# A minibinder against a Corynebacterium belfantii 2OG-Fe(II) oxygenase family protein

Target sequence: MTQITTWSEERWALRSDNSVALVDKQEFEATPASLRFSYSDSLRAGVEPALAVRDLLSGIRSRDVADAFSHAYGSKIEYKSSDVARYRYGHYLRRHADTFADRVFGVLTFLSPDWSHSHGGELVVEAPDGSVDCIAPEPGALAMLPIQPGFQHLVSRIRTSDWVRFSVASHFSKGESDFSKADAGEII

Starting binder, 63 residues: MDDDDDDDDGPNFVFYLRPREPIDPDDPDFPDRIFALIRELLRARRRRRRSGRRRRLVRLYVD

Computed backbone of the complex, before any changes:
Amino acid sequence: MTQITTWSEERWALRSDNSVALVDKQEFEATPASLRFSYSDSLRAGVEPALAVRDLLSGIRSRDVADAFSHAYGSKIEYKSSDVARYRYGHYLRRHADTFADRVFGVLTFLSPDWSHSHGGELVVEAPDGSVDCIAPEPGALAMLPIQPGFQHLVSRIRTSDWVRFSVASHFSKGESDFSKADAGEII
Amino acid sequence: MDDDDDDDDGPNFVFYLRPREPIDPDDPDFPDRIFALIRELLRARRRRRRSGRRRRLVRLYVD
């Protein structure tokens, strides 16, 4: 348990258009909520995640996993990146779309024990037809999200100070026969 | 009939797989348990594509 909680830094982030800026907490709290989201990301700034998370990432990046997805999709699928995220009390990820030209889907793994509805941190997915699915971040659960036009998602606010949301979001893309547009950013 | 107007942009199902018992992230088997879920996801995805179902979210509980 403590291995996941060895993360050292909190990040306060503002999102506008296609950019993410790290700010201090005072500036974050002074900015309208529609521009705010925050979480910790241990894969930036040189902080290593716990051993179990490192083993998970090593396996997710493996050729065996990419080959399995490629077989299921009928085309070459490649691992692109992972975000290892921590949400504490008051943190959230505002509604957005991950529309990148070469991305096909994301795979999310939820790592936090003892989740209950009072904690918040639900993954809310909005489909193009307006339907909404609410996915509880239960420990060890896995979600796969398509990255396609018209899908949007958010992470609801963490509502208690005695629970911390940990997750790994891994993104996969088609392998190219042609050059694709470069990624602008990687956020879930 | 096979021509369904609910044709979307291809396979766009949201999958949620939950182990019947919560998986402790400190368990040495945690990565292998997650990879087992990925295998079940791919198996379930193949079944959904063949059936032509309209529902976007598929929930599975895995031993």

The site on this oxygenase has a strand edge, where target Leu142 and Met144 pair with the binder's first strand. On one side, the binder's helix covers a largely nonpolar patch including target Leu56, Phe69 and Tyr73. On the other, its second strand passes target Asp133. Every structure and binding outcome here is computed, with no measurement behind it.

## 1. Tyrosine 16 to tryptophan

This mutant is predicted to bind more tightly than the starting design and becomes the incumbent. In the binder's first strand, Tyr16 packs against target Ile135 and Ala141 and hydrogen-bonds to the Ala136 backbone. Tryptophan gives up that bond and rests on Ile135 and Ala136. Its broader ring may suit these nonpolar residues better.

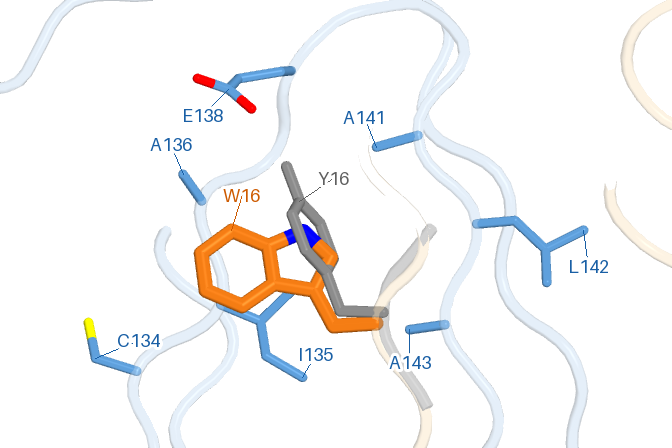
Tyrosine 16 (old side chain, gray) to tryptophan (new, orange), with target residues in blue, including Ile135, Ala136 and Ala141. Here and below, any dashes link polar atoms that lie close in one sampled model; only those that persist from model to model count as bonds in the text.

## 2. Leucine 57 to phenylalanine

Under this change, predicted affinity moves upward, and Phe57 is carried forward. From the binder's second strand, leucine reaches only target Asp133. Phenylalanine also covers Val125, Ala127, Ser131 and Val132, probably burying surface that leucine leaves open. Nearby, binder Arg59 gains a salt bridge to Asp133.

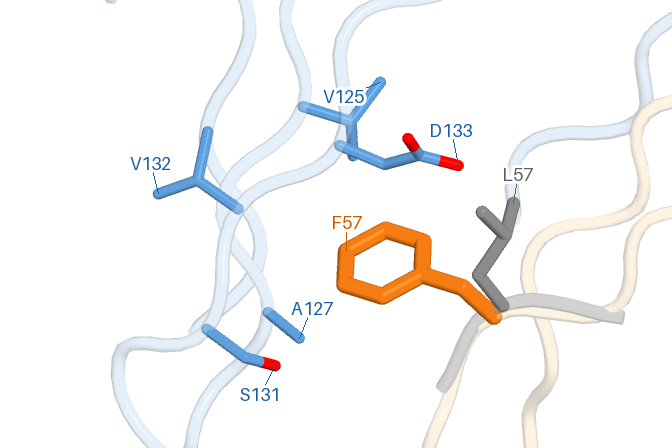
Leucine 57 to phenylalanine, with target Val125, Ala127 and Asp133.

## 3. Phenylalanine 13 to isoleucine, leucine 17 to histidine, arginine 49 to glutamine

Upon these changes, the modelled complex forms far less readily, so the incumbent stays. Binder positions 13 and 49 only graze the target before and after, and His17 keeps the backbone bond to target Leu142. Those contacts do not explain the drop. A polar ring may sit poorly in the pairing strand, but that change is not tested alone.

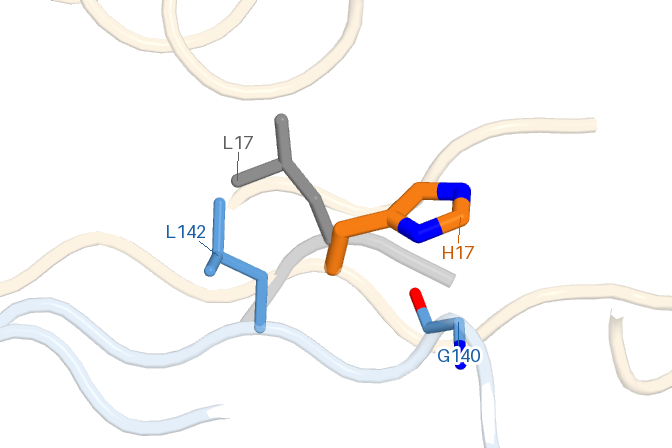
Leucine 17 to histidine, with target Gly140 and Leu142.

## 4. Isoleucine 34 to threonine, arginine 56 to tryptophan

The double mutant is predicted to bind more tightly than the incumbent, and both changes are kept. In the binder's helix, Thr34 retains target Leu56 but loses Thr109 and Gly140. In a binder loop, Arg56 touches only target Ala127, whereas tryptophan adds Pro128, Phe151 and a hydrogen bond to Asp129. The large ring plausibly drives the gain, though the two contributions are not separated.

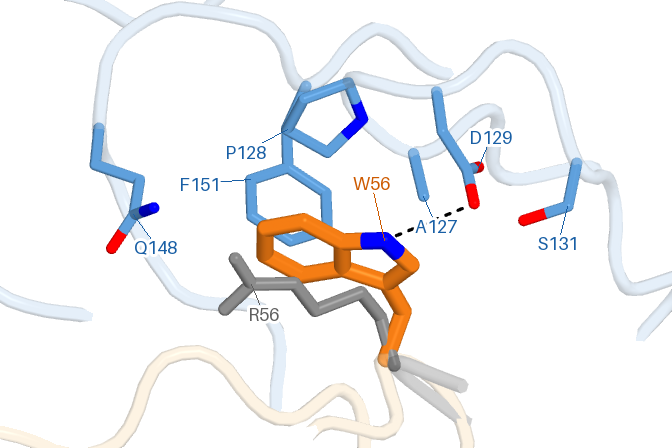
Arginine 56 to tryptophan, with target Ala127, Pro128, Asp129 and Phe151.

## 5. Phenylalanine 57 to serine

With serine here, computed affinity falls steeply, and Phe57 stays. Serine hydrogen-bonds to target Asp133 but abandons the packing across Val125, Ala127, Ser131 and Val132. An exposed hydrogen bond competes with water and apparently cannot replace the surface the ring buries.

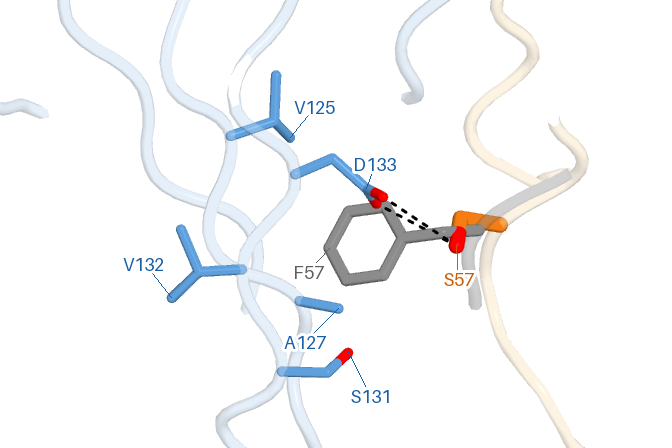
Phenylalanine 57 to serine, with target Val125, Ala127 and Asp133.

## 6. Isoleucine 38 to glutamine, leucine 41 to asparagine, leucine 42 to methionine

The complex is predicted to form much less readily, and none of these changes is kept. In the incumbent, these helix residues cover target Ala68, Phe69, Leu142 and Met144. The mutant cannot be placed reliably, so its contacts are unknown. Burying two polar amides against this greasy patch is a likely cost.

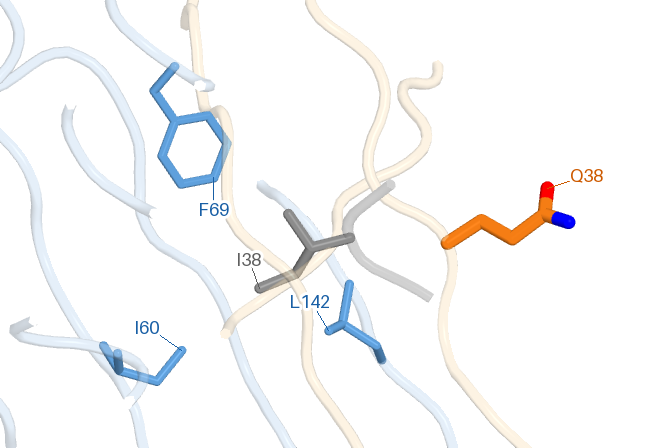
Isoleucine 38 to glutamine, laid onto the earlier design's pose, with target Ile60, Phe69 and Leu142.

## 7. Aspartate 9 to asparagine, tryptophan 16 to tyrosine, arginine 59 to histidine

This mutant is expected to bind about as tightly as the incumbent, which stands. Binder position 9 has no lasting target contact either way. Tyr16 recovers its hydrogen bond to the target Ala136 backbone, and His59 trades the salt bridge with target Asp133 for a hydrogen bond and packing. Either tryptophan's advantage is modest here or the other changes offset its loss.

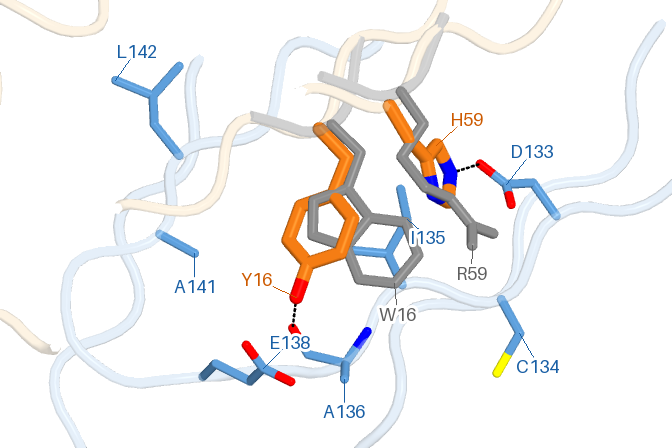
Tryptophan 16 to tyrosine and arginine 59 to histidine, with target Asp133, Ile135 and Ala136.

## 8. Aspartate 2 to asparagine, leucine 41 to phenylalanine

Under this pair, predicted affinity holds about level, and neither change is adopted. Binder position 2 makes no stable contact in either form. In the helix, Phe41 keeps leucine's contact with target Met144 and adds Phe69. The patch seems to accept a larger hydrophobic residue without rewarding it.

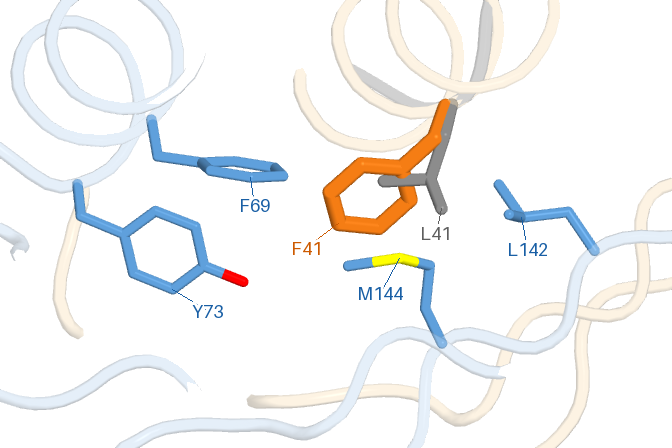
Leucine 41 to phenylalanine, with target Phe69 and Met144.

## 9. Tryptophan 16 to tyrosine, tryptophan 56 to arginine

Upon these reversions, the modelled complex forms less readily, so both tryptophans stay. Binder Tyr16 regains target Ala141 and the backbone bond to Ala136, while binder Arg56 loses target Pro128, Asp129 and Phe151. Since mutant 7 tolerates Tyr16, the loss at 56 is the likelier cause, though both may contribute.

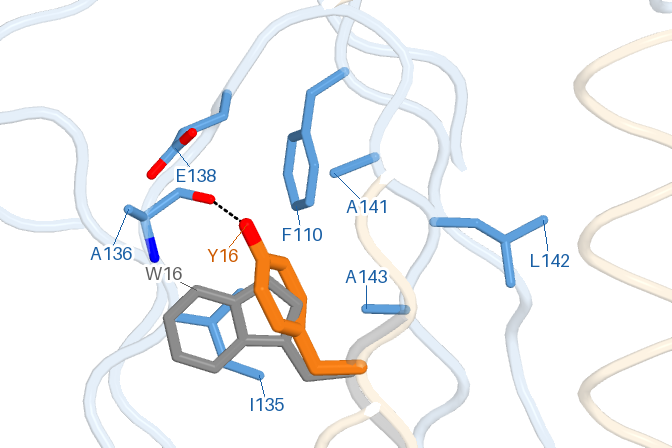
Tryptophan 16 to tyrosine, with target Ile135, Ala136 and Ala141.

## 10. Proline 11 to methionine

The mutant is predicted to bind about as tightly as the incumbent, and proline stays. In this binder loop, Pro11 has no persistent contact, while methionine reaches target Tyr73, Val104, Gln148 and Lys174. Binder Asn12, however, loses a hydrogen bond to target Gln148. That loss, or a more flexible loop, may cancel the added packing.

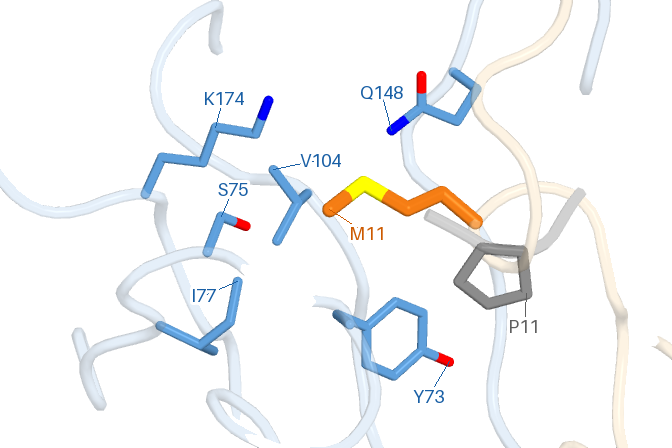
Proline 11 to methionine, with target Tyr73, Val104, Gln148 and Lys174.

## 11. Proline 19 to isoleucine

Under this change, predicted affinity drops sharply, and the incumbent holds. Pro19, in the binder's first strand, lies against target Gly140 and Ala141. The mutant has no trustworthy placement. Proline's compact ring may fit this close approach and fix the backbone in a way that branched isoleucine cannot.

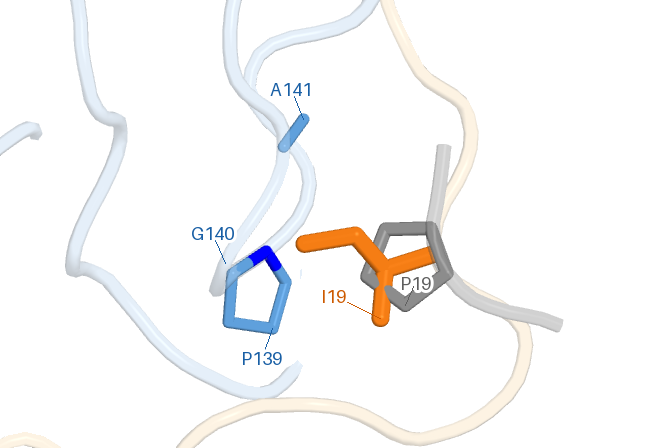
Proline 19 to isoleucine, with target Pro139, Gly140 and Ala141.

## 12. Isoleucine 23 to phenylalanine, proline 31 to valine, arginine 45 to tyrosine

The modelled complex forms more readily, and all three changes enter the incumbent. In a binder loop, Phe23 keeps the backbone bond to target Pro139 and adds one to Gly140. In the helix, Val31 keeps target Asp55 but loses Leu56. Tyr45 trades arginine's hydrogen bond to the target Ala72 backbone for packing on Ala72, and still touches Tyr73. A better-seated loop and aromatic packing could both help, but no change is isolated.

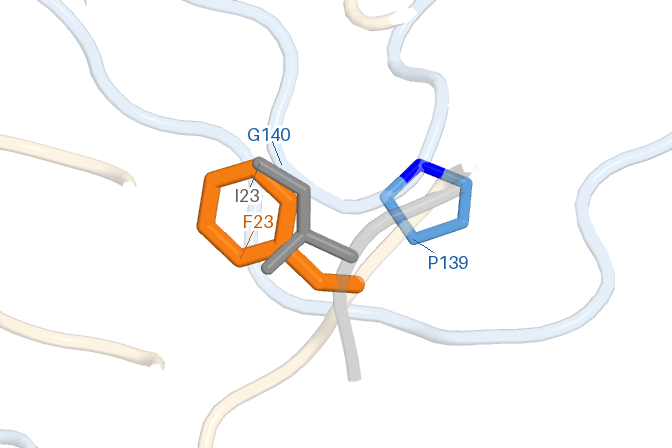
Isoleucine 23 to phenylalanine, with target Pro139 and Gly140.

## 13. Phenylalanine 35 to methionine, leucine 42 to methionine, arginine 59 to lysine

This mutant is expected to bind about as tightly as the incumbent and is set aside. In the binder's helix, Met35 keeps target Gly59 but loses Leu56, Ile60 and Val65, while Met42 preserves contact with Ala68 and Phe69. Binder Lys59 loses the salt bridge to target Asp133. The lost contacts cost surprisingly little, suggesting that neither Phe35 nor the bridge is essential.

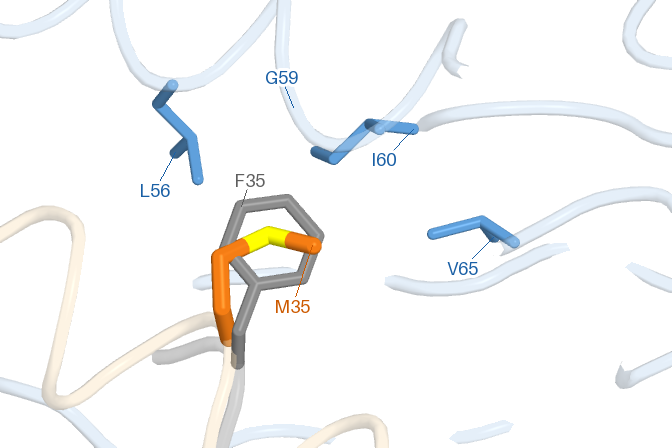
Phenylalanine 35 to methionine, with target Leu56, Gly59, Ile60 and Val65.

## 14. Asparagine 12 to glutamine, leucine 17 to methionine, arginine 46 to histidine

Under these changes, computed affinity stays about the same, and the incumbent remains. Binder position 12 only brushes the target either way, and His46 loses contact with target Ala72. Binder Met17 keeps the backbone bond to target Leu142 and also packs against it. Alongside mutant 3, this is consistent with position 17 preferring a nonpolar side chain.

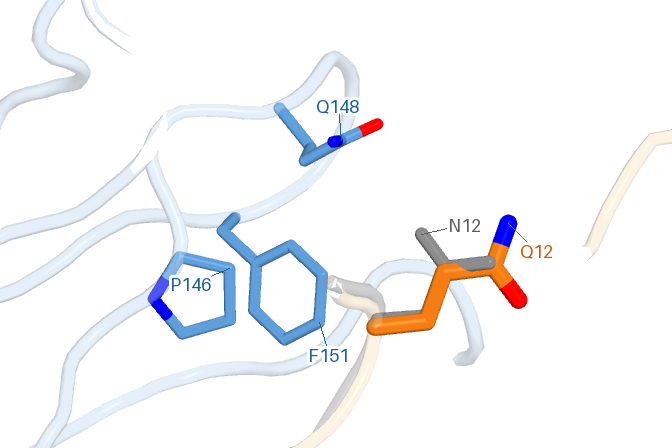
Asparagine 12 to glutamine, with target Pro146, Gln148 and Phe151.

## 15. Phenylalanine 23 to valine, phenylalanine 57 to leucine

Upon this pair, the complex is predicted to form far less readily, and both phenylalanines stay. Binder Val23 still touches target Gly140 but loses the backbone bonds to Pro139 and Gly140. Binder Leu57 reaches only target Asp133. Mutant 2 already favors phenylalanine over leucine at 57, and the loosened loop may add to the loss.

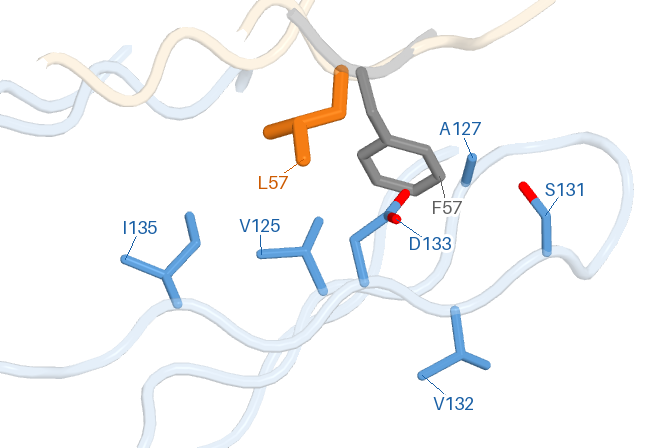
Phenylalanine 57 to leucine, with target Val125, Ala127 and Asp133.

## The best design

Mutant 12 is the best overall, with a confidently modelled interface and far better predicted binding than the start. It carries Trp16, Phe23, Val31, Thr34, Tyr45, Trp56 and Phe57.

Final sequence: MDDDDDDDDGPNFVFWLRPREPFDPDDPDFVDRTFALIRELLRAYRRRRRSGRRRWFVRLYVD

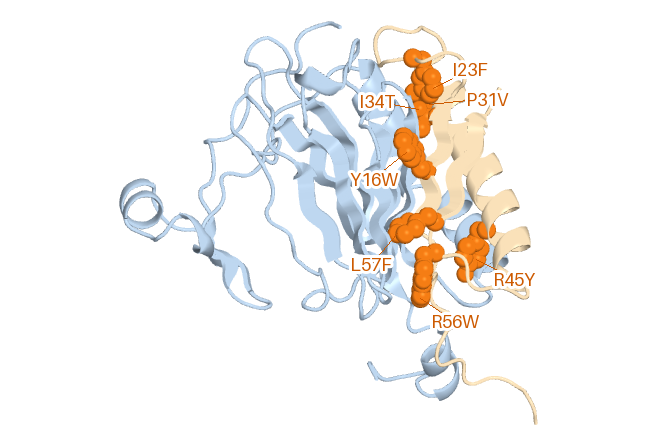
The whole final complex, with the target pale blue, the binder pale orange and side chains that differ from the start as orange spheres.

## What this target wants

The predictions favor a binder that pairs with the backbone of target Leu142 and Met144 through positions 17 and 15, with large rings nearby. The clearest case is phenylalanine at binder position 57, covering target Val125, Ala127 and Ser131 to Asp133. Tryptophan at 16, over target Ile135, also helps. Trp56, Phe23 and Tyr45 belong to favored combinations, though their individual shares are unknown.

The models also favor proline at binder position 19 and nonpolar side chains at 17, 38, 41 and 42, with some latitude in size at 17, 41 and 42. The salt bridge from binder position 59 looks dispensable, and extra contacts at 11 bring no predicted gain. The changes to avoid are shrinking the ring at 57, putting isoleucine in place of Pro19 and, on the evidence of combined changes, placing polar groups at 17 or on the helix face that covers target Phe69 and Leu142.